# A nanobody against a poplar Bet v I/major latex protein

## The starting interface

The target was a Bet v I/major latex protein domain-containing protein from Populus, possibly one domain of it. The structures and binding effects described here were computed, not measured.

Target sequence: MAQIQFRTSRIATPLEHATAEQFYSVFNKPPYRIREICSQIGINIQSATEKSATIQFQTSDGAIKTVEGTVERSADDPSRTVRFLTSEANTVPDSVHELKLEVTDDSNPSAKWMVSNMHCSTPYDYLQLLVSVSKAVDNYFRQN

Starting nanobody: EVQLVESGGGLVQAGGSLRLSCVASGITIRLRVMAWYRQPPGNERDWVATINPVWTFYADSVKGRFTVSRDNAKNTLYLQMNSLEPEDTATYYCWDHQKSIWGQGTLVTVSS

Predicted complex (target, then binder):
């Protein structure tokens, strides 16, 4: 059996406004406000079911990237994680396999993302996407 | 230096129309994510509409009535507002996502 090697890239966004639970709930609980929040920053999320999503965003060169996949959520997950498993992982050499969110509730709460890909350099466009999304979600909870 | 300047606000009767403009300098808007927000009197800024090179996005409260567009040759963002209601009364702001820059705003008042 051939051993699959993934490159893993990590990025963390400190939470300045949202609690860990508030931030996590945007992805994990109905009405899944992540679609509305992403629309505000020009990111299109379409969901045929609660377990599927298509993400469309602008890359640094101005092109639009479309990523389809499945979302794994658990209502009882104390680790506050959500996984997006792309459907293109084995069909495009530079594709991302997984976007994984973990929201920590320690002394410095943060949104931590892990991006897994095969055969490619650092996925900067995905890291930039996830920073933008994290900041937009955090700012959604800003109070006057 | 990046600057966004809104114009086109004014007083209009309910059911009327206005077109807002946002002239950008210091950036070229063609490939950017830009948006319109509004701040009703005494309230928080609310998102109205966003444009990127391929799609437009609208808050539920304005879908079907408002249209965001841009003229790349004039480096100008537009908001066409139709079927205006008193609830649309607000100061309207242009926003650039990349720089997180706001314009000064233009006031729209919709009378009943």
């Amino acid at each position: 059996m051939a051993q699959i090697q993934f490159r893993t890239s990590r990025i963390a966004t400190p939470l300045e406004h949202a609690t860990a639970e508030q931030f996590y709930s945007v992805f994990n609980k109905p009405p899944y406000r992540i679609r509305e929040i992403c629309s505000q920053i020009g990111i299109n999320i379409q969901s045929a079911t609660e377990k599927s999503a298509t993400i469309q965003f602008q890359t640094s060169d101005g092109a639009i990237k479309t990523v389809e996949g499945t979302v794994e959520r658990s209502a009882d997950d104390p680790s506050r994680t959500v996984r997006f498993l792309t459907s293109e992982a084995n069909t495009v050499p530079d594709s991302v396999h997984e976007l994984k969110l973990e929201v920590t509730d320690d002394s410095n709460p943060s949104a931590k993302w892990m991006v897994s890909n095969m055969h490619c350099s650092t996925p900067y466009d995905y890291l930039q996407l996830l920073v933008s999304v994290s900041k937009a979600v955090d700012n959604y909870f800003r109070q006057n | 230096e990046v600057q966004l300047v809104e114009s086109g606000g004014g007083l209009v009767q309910a059911g009327g129309s206005l077109r807002l403009s946002c002239v950008a300098s210091g950036i070229t808007i063609r490939l950017r994510v830009m948006a319109w927000y509004r701040q009703p009197p005494g309230n928080e800024r609310d998102w109205v509409a966003t444009i990127n090179p391929v799609w437009t996005f609208y808050a539920d409260s304005v879908k079907g009535r408002f249209t965001v567009s841009r003229d790349n040759a004039k480096n100008t963002l537009y908001l066409q507002m139709n079927s205006l209601e008193p609830e649309d009364t607000a100061t309207y702001y242009c926003w650039d996502h990349q720089k997180s820059i706001w314009g000064q705003g233009t006031l729209v008042t919709v009378s009943s």

Residues are numbered sequentially along each chain, without an antibody numbering scheme.

The nanobody sat over the target's Ser39–Asn44 stretch, where a helix runs through a short loop into a strand. Binder Val33 (CDR1) and His97 (CDR3) rested against target Ile41, and framework Trp47 against Ser39 and Gln40. In CDR2, Thr50 and Asn52 hydrogen-bonded to the target backbone at Gln40 and Gly42, while Phe57 covered Ser39, Gly42, Ile43 and Asn44. Binder Pro53, Val54 and Trp55 reached the target's strand residues Gln56, Gln58 and Ile64.

Every mutation below was in the nanobody. Each variant was built on, and compared with, the best design at that point, called the current lead.

## The CDR2 aromatics and CDR3

The W55Y/F57T variant looked like a worse binder than the starting design in the prediction. Trp55 had lain against target Gln56 and Ile64, and Phe57 across the helix end and loop. Both replacements offered less nonpolar surface, and the variant could not be placed reliably on the target.

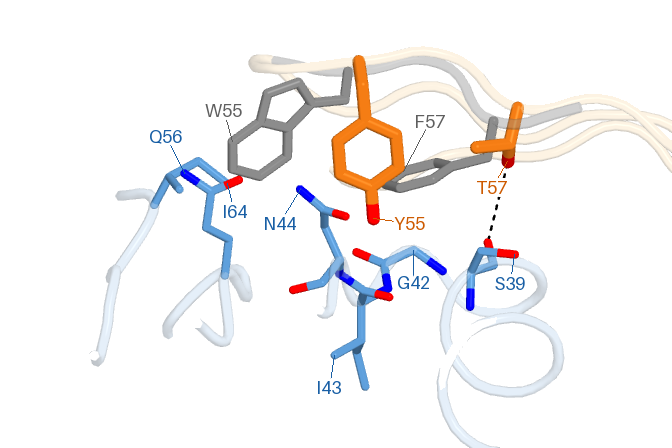
W55Y/F57T near target Ser39, Gly42, Ile43, Asn44, Gln56 and Ile64, with old side chains gray, new ones orange and target residues blue. Here and below, any dashes link polar atoms that lie close in one sampled model; only those that persist from model to model count as bonds in the text.

With F57T alone, the complex was predicted to form less readily. The binding arrangement was again uncertain, so this mutation was enough to unsettle it. A short, branched threonine probably could not cover the stretch that the flat phenyl ring had spanned.

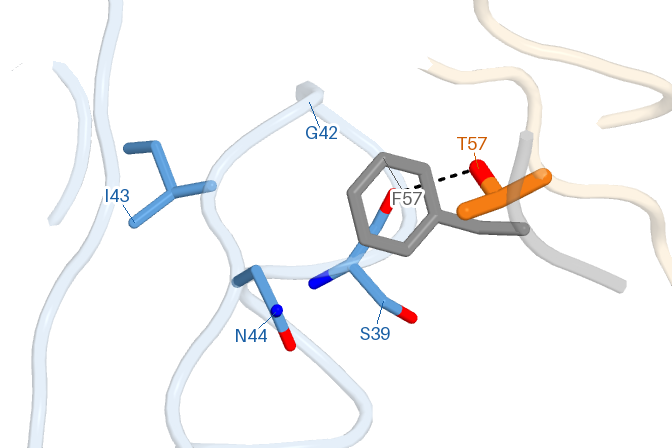
F57T beside target Ser39, Gly42, Ile43 and Asn44.

On the next prediction, S100D made binding much stronger. Neither serine nor aspartate at this CDR3 position touched the target consistently, so the contacts did not explain the gain. The added negative charge may have acted at a distance or altered the loop's shape. The S100D design became the current lead.

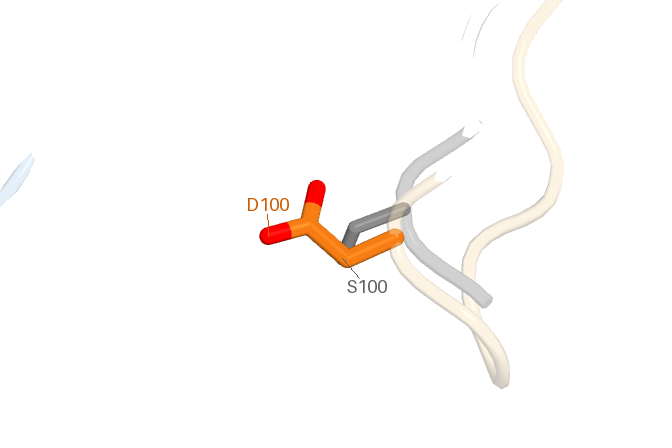
S100D, with no target residue close enough to be drawn.

Variant F57Y/H97S was annotated as sharply lowering predicted affinity. It added a hydroxyl to the ring over the target loop and shortened the CDR3 side chain that had touched target Ile41. No dependable complex emerged, and either mutation could have been responsible.

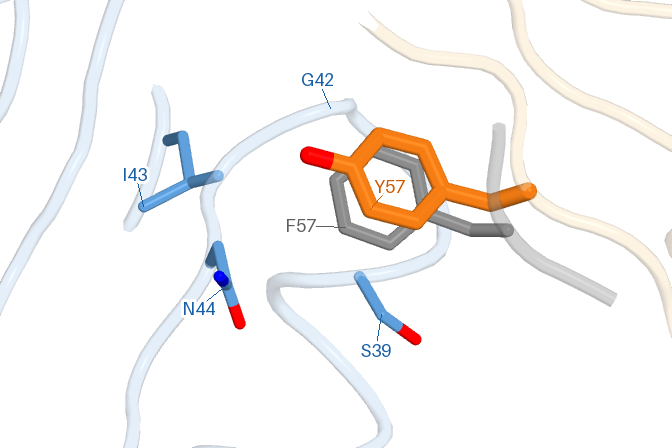
F57Y beside target Ser39, Gly42, Ile43 and Asn44.

Once V54A/F57G was made, the modelled interaction was undermined. Ala54 still reached target Ile64, but Gly57 held none of the phenylalanine's contacts. Binder Trp55 picked up target Ser39 and Gly42, and framework Tyr37 gained a hydrogen bond to Gln40. These additions apparently did not make up for the missing ring.

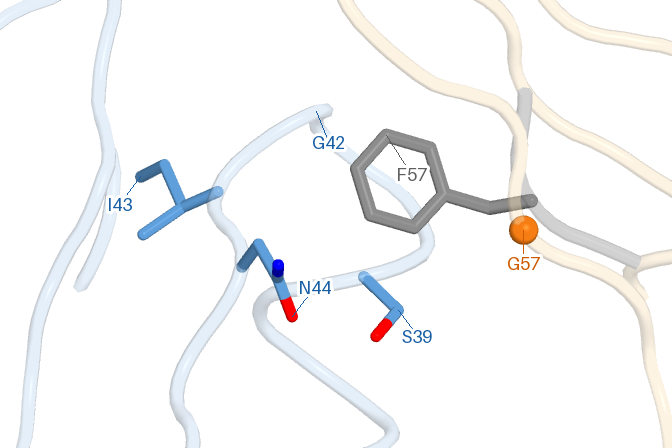
F57G beside target Ser39, Gly42, Ile43 and Asn44.

## CDR1 together with CDR2

The L31N/F57Y variant looked like a far worse binder than the current lead when modelled. Position 31 in CDR1 kept its hydrogen bond to target Gln58, which used the binder's backbone. Tyr57 retained target Ser39 and Gly42 but lost Ile43 and Asn44, and binder Trp47 came away from Ser39. This suggested that the hydroxyl shifted the ring, although Asn31 may also have contributed.

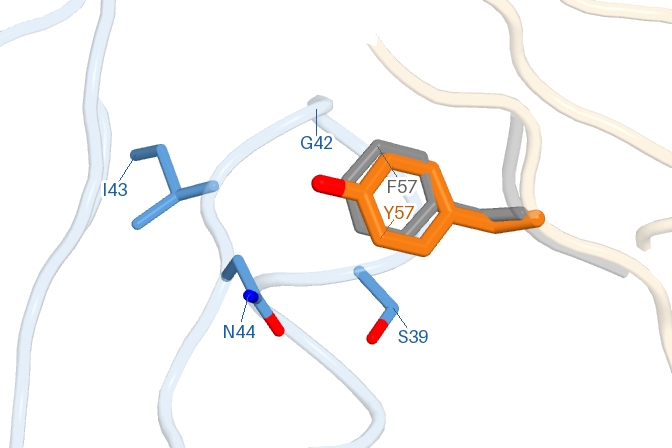
F57Y, from the L31N/F57Y variant, near target Ser39, Gly42, Ile43 and Asn44.

When the binder underwent A35N/F57Y, the complex was expected to form much less readily. Ala35 in CDR1 had only grazed target Gln40, and a larger, polar asparagine may have crowded that spot. The docking was too uncertain to read new contacts. Tyr57 had now appeared in three poorly ranked variants, though never alone.

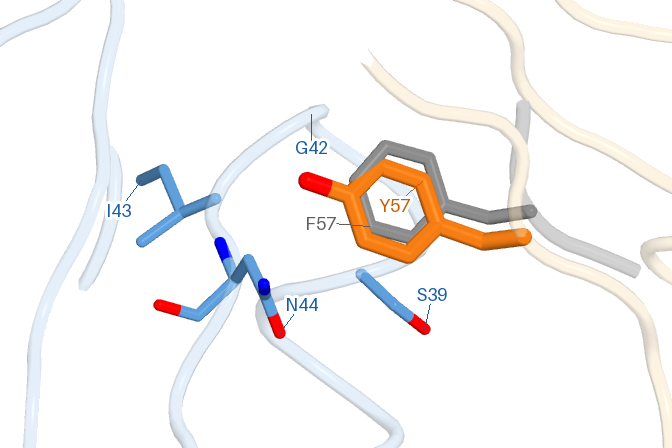
F57Y, from the A35N/F57Y variant, near target Ser39, Gly42, Ile43 and Asn44.

By prediction, A35T/V54W made binding much weaker. It enlarged both the residue beside target Gln40 and the one against target Ile64, and the model found no settled placement. Crowding by the branched threonine or the bulky indole was plausible.

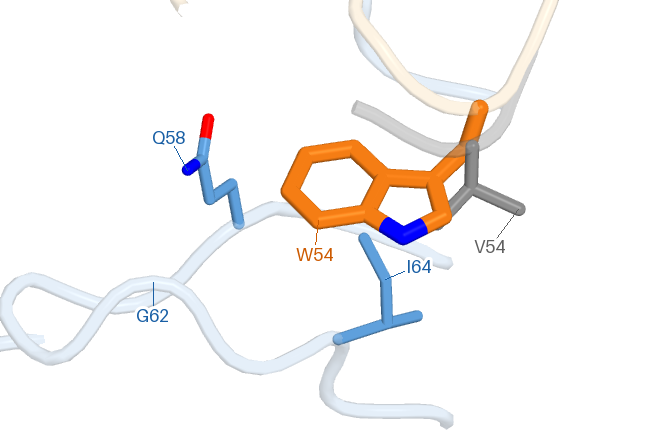
V54W near target Gln58, Gly62 and Ile64.

Variant L31K/P53A was annotated as enhancing predicted affinity. Lys31 kept the backbone hydrogen bond to target Gln58. In CDR2, Pro53 had simply rested against that glutamine, whereas Ala53 hydrogen-bonded to it through its backbone. Removing proline frees an amide NH and relaxes the chain, which could explain the new bond, but the lysine's share of the gain was not isolated. Both mutations joined S100D in the current lead.

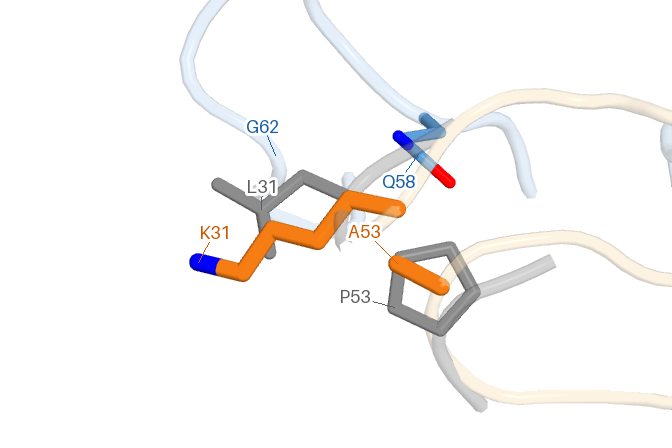
L31K/P53A near target Gln58 and Gly62.

## Around the target's Gln40–Gly42 turn

Once T50V/H97K was made, the computed interaction was badly undermined. Thr50 had both nestled against target Gln40 and hydrogen-bonded to its backbone. Valine has nearly the same shape but no hydroxyl, while Lys97 put a flexible, charged chain where histidine had met the nonpolar target Ile41. Either could have accounted for the lack of a convincing complex.

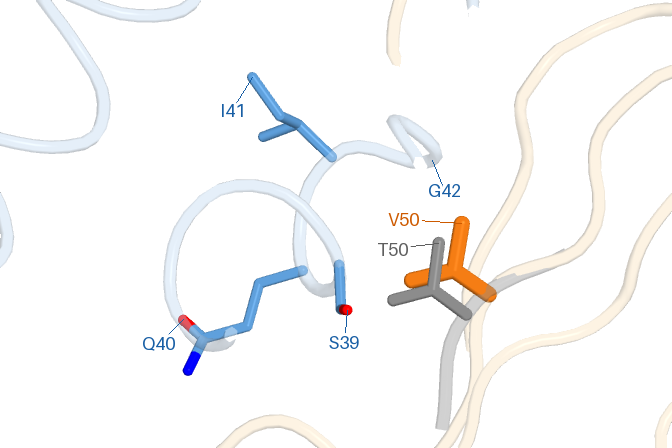
T50V beside target Ser39, Gln40, Ile41 and Gly42.

The T50N/N52L variant looked like a much poorer binder than the current lead in the model. It altered both CDR2 residues that bonded to the target backbone at Gln40 and Gly42, and its position on the target was unresolved. Leucine's side chain cannot hydrogen-bond, and asparagine at 50 would hold its polar group differently from threonine.

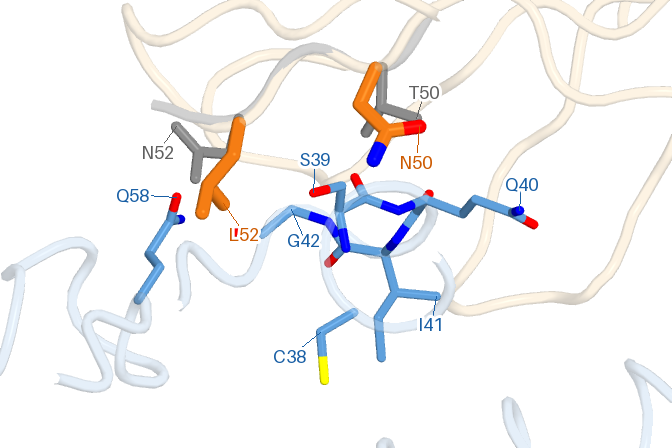
T50N/N52L laid onto the earlier design's pose, near target Gln40, Ile41, Gly42 and Gln58.

When the binder underwent V33I/V54A, the complex was predicted to form more readily. Ile33, one carbon larger than valine, kept target Ile41 and also reached Gln58, while the smaller Ala54 still touched Ile64. Better filling between the target's helix and strand was a likely reason, although the two mutations were not tested separately. Both were carried into the current lead.

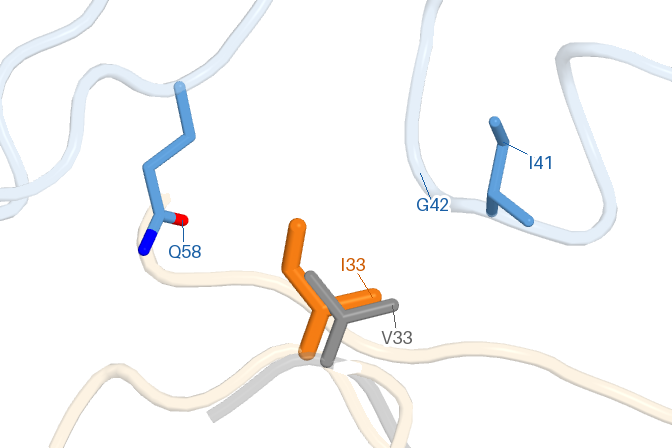
V33I near target Ile41, Gly42 and Gln58.

## Between the target's helix and strands

According to the prediction, I33Y made binding much weaker. Isoleucine had bridged target Ile41 and Gln58, but with tyrosine no reliable bound arrangement was found. The long, rigid ring was probably too large for the space.

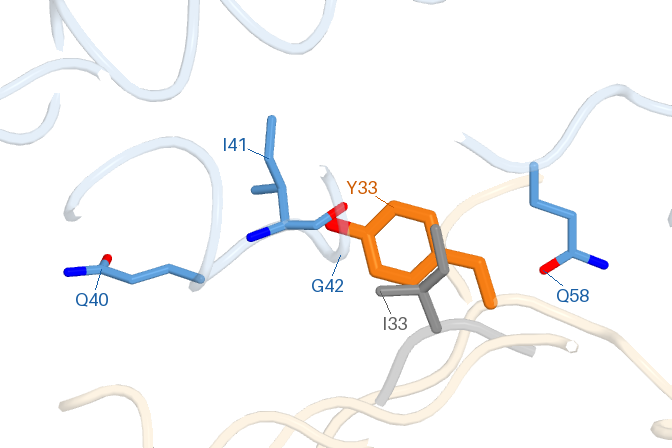
I33Y near target Gln40, Ile41, Gly42 and Gln58.

Variant I33F was annotated as strongly affinity-lowering in the computation. It too left the docking uncertain. Because phenylalanine lacks tyrosine's hydroxyl, the pair of results pointed to ring size or shape as the difficulty beside target Ile41.

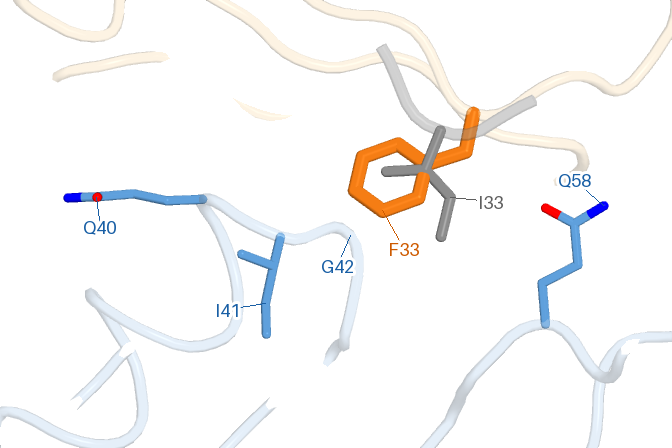
I33F near target Gln40, Ile41, Gly42 and Gln58.

Once N52Q/A54I was made, the predicted interaction was greatly undermined. Glutamine kept the amide of Asn52 but extended it by one carbon, possibly overshooting the target's Gly42 backbone. Isoleucine added bulk against target Ile64. Without a trustworthy complex, the two effects could not be told apart.

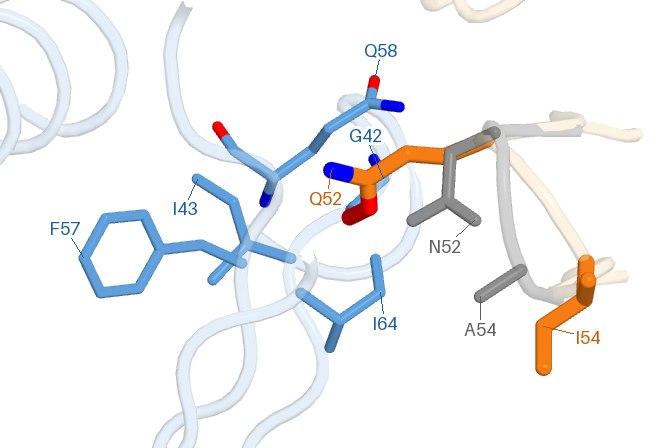
N52Q/A54I near target Gly42, Ile43, Phe57, Gln58 and Ile64.

The I33A variant looked like a far worse binder than the current lead by prediction. Alanine only brushed target Ile41, Gly42 and Gln58. The backbone hydrogen bond to Gln58 passed from binder Lys31 to Arg30, and framework Glu44 lost its contact with target Asn144. An underfilled space seemed to let the nanobody shift, so position 33 could apparently be too small as well as too large.

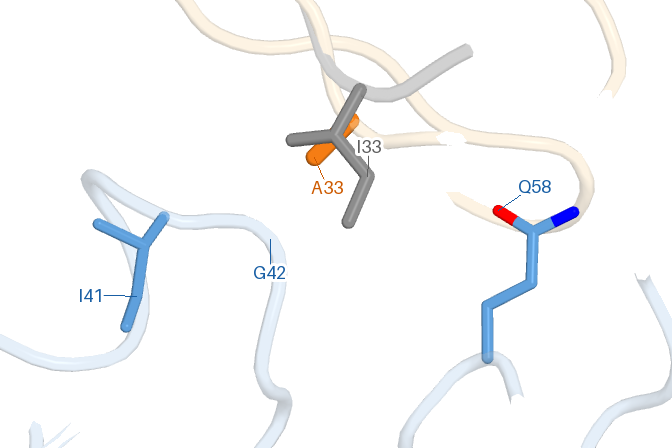
I33A near target Ile41, Gly42 and Gln58.

## Along the CDR2 face

When the binder underwent T50R/W55F, the complex was expected to form far less readily. Arginine put a long, charged chain where the compact threonine had met target Gln40, and phenylalanine offered less ring surface than tryptophan to Gln56 and Ile64. The variant could not be positioned with confidence, so both explanations remained inferences.

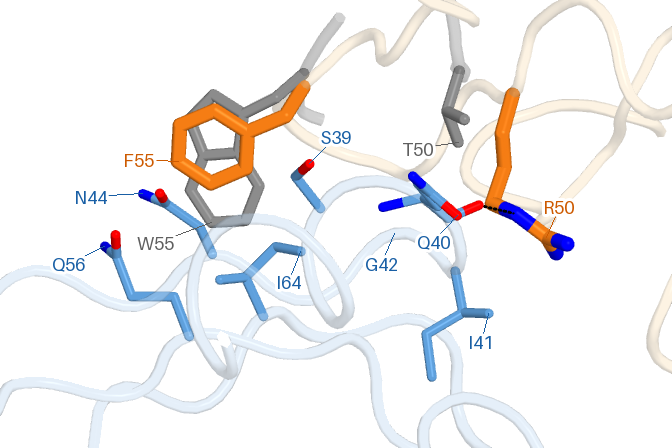
T50R/W55F near target Ser39, Gln40, Ile41, Gly42, Gln56 and Ile64.

On this prediction, T50Y/F57E made binding much weaker. Tyrosine was probably too bulky to reproduce threonine's close approach to the target's Gln40 backbone. Glutamate placed a charge, costly to bury, where the phenyl ring had covered the target loop. No well-defined complex was obtained to separate them.

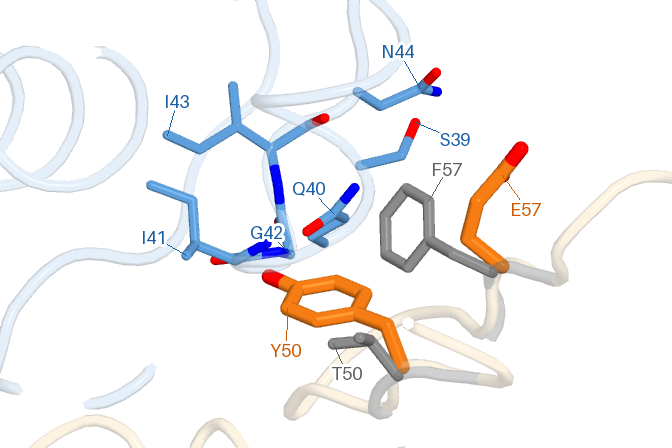
T50Y/F57E laid onto the earlier design's pose, near target Ser39, Gln40, Gly42, Ile43 and Asn44.

## The final design and the target's preferences

The best design overall carried L31K, V33I, P53A, V54A and S100D. It was predicted to bind far better than the starting nanobody, with a confidently modelled interface.

Final nanobody: EVQLVESGGGLVQAGGSLRLSCVASGITIRKRIMAWYRQPPGNERDWVATINAAWTFYADSVKGRFTVSRDNAKNTLYLQMNSLEPEDTATYYCWDHQKDIWGQGTLVTVSS

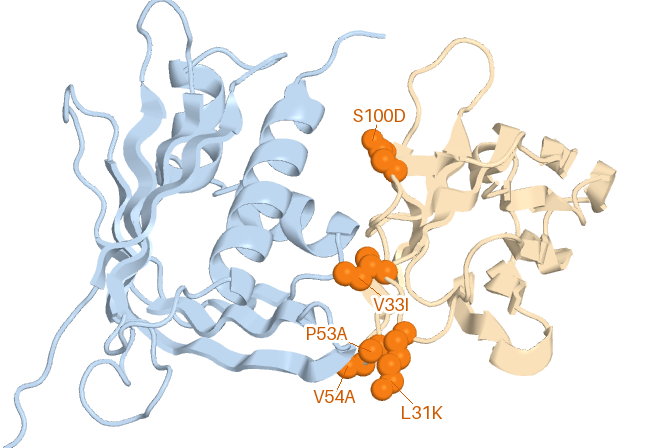
The whole final complex, with the target pale blue, the binder pale orange and the side chains that differ from the start as orange spheres.

The predictions favored a binder that gripped the target's Ser39–Asn44 stretch and reached across to Gln58 and Ile64. The clearest preferences, backed by single mutations, were for a medium-sized aliphatic side chain at binder position 33, with isoleucine bridging target Ile41 and Gln58, and for phenylalanine over threonine at 57, across the loop. Aspartate at 100 was also strongly favored, despite making no steady contact.

Evidence from paired mutations favored keeping the short, polar Thr50 and Asn52 against the target backbone, Trp55 against Gln56 and Ile64, His97 against Ile41, and a small Ala35 beside Gln40. The preferred design also had alanine at 54, and Lys31 and Ala53 bonding through their backbones to target Gln58. Binder Tyr37, Glu44, Trp47 and Trp95 completed the interface but were never varied.

The predictions argued against aromatic rings or alanine at position 33 and, less directly, against added bulk at 35 or 54, replacements for Thr50 or Asn52, and tyrosine, glycine or glutamate at 57.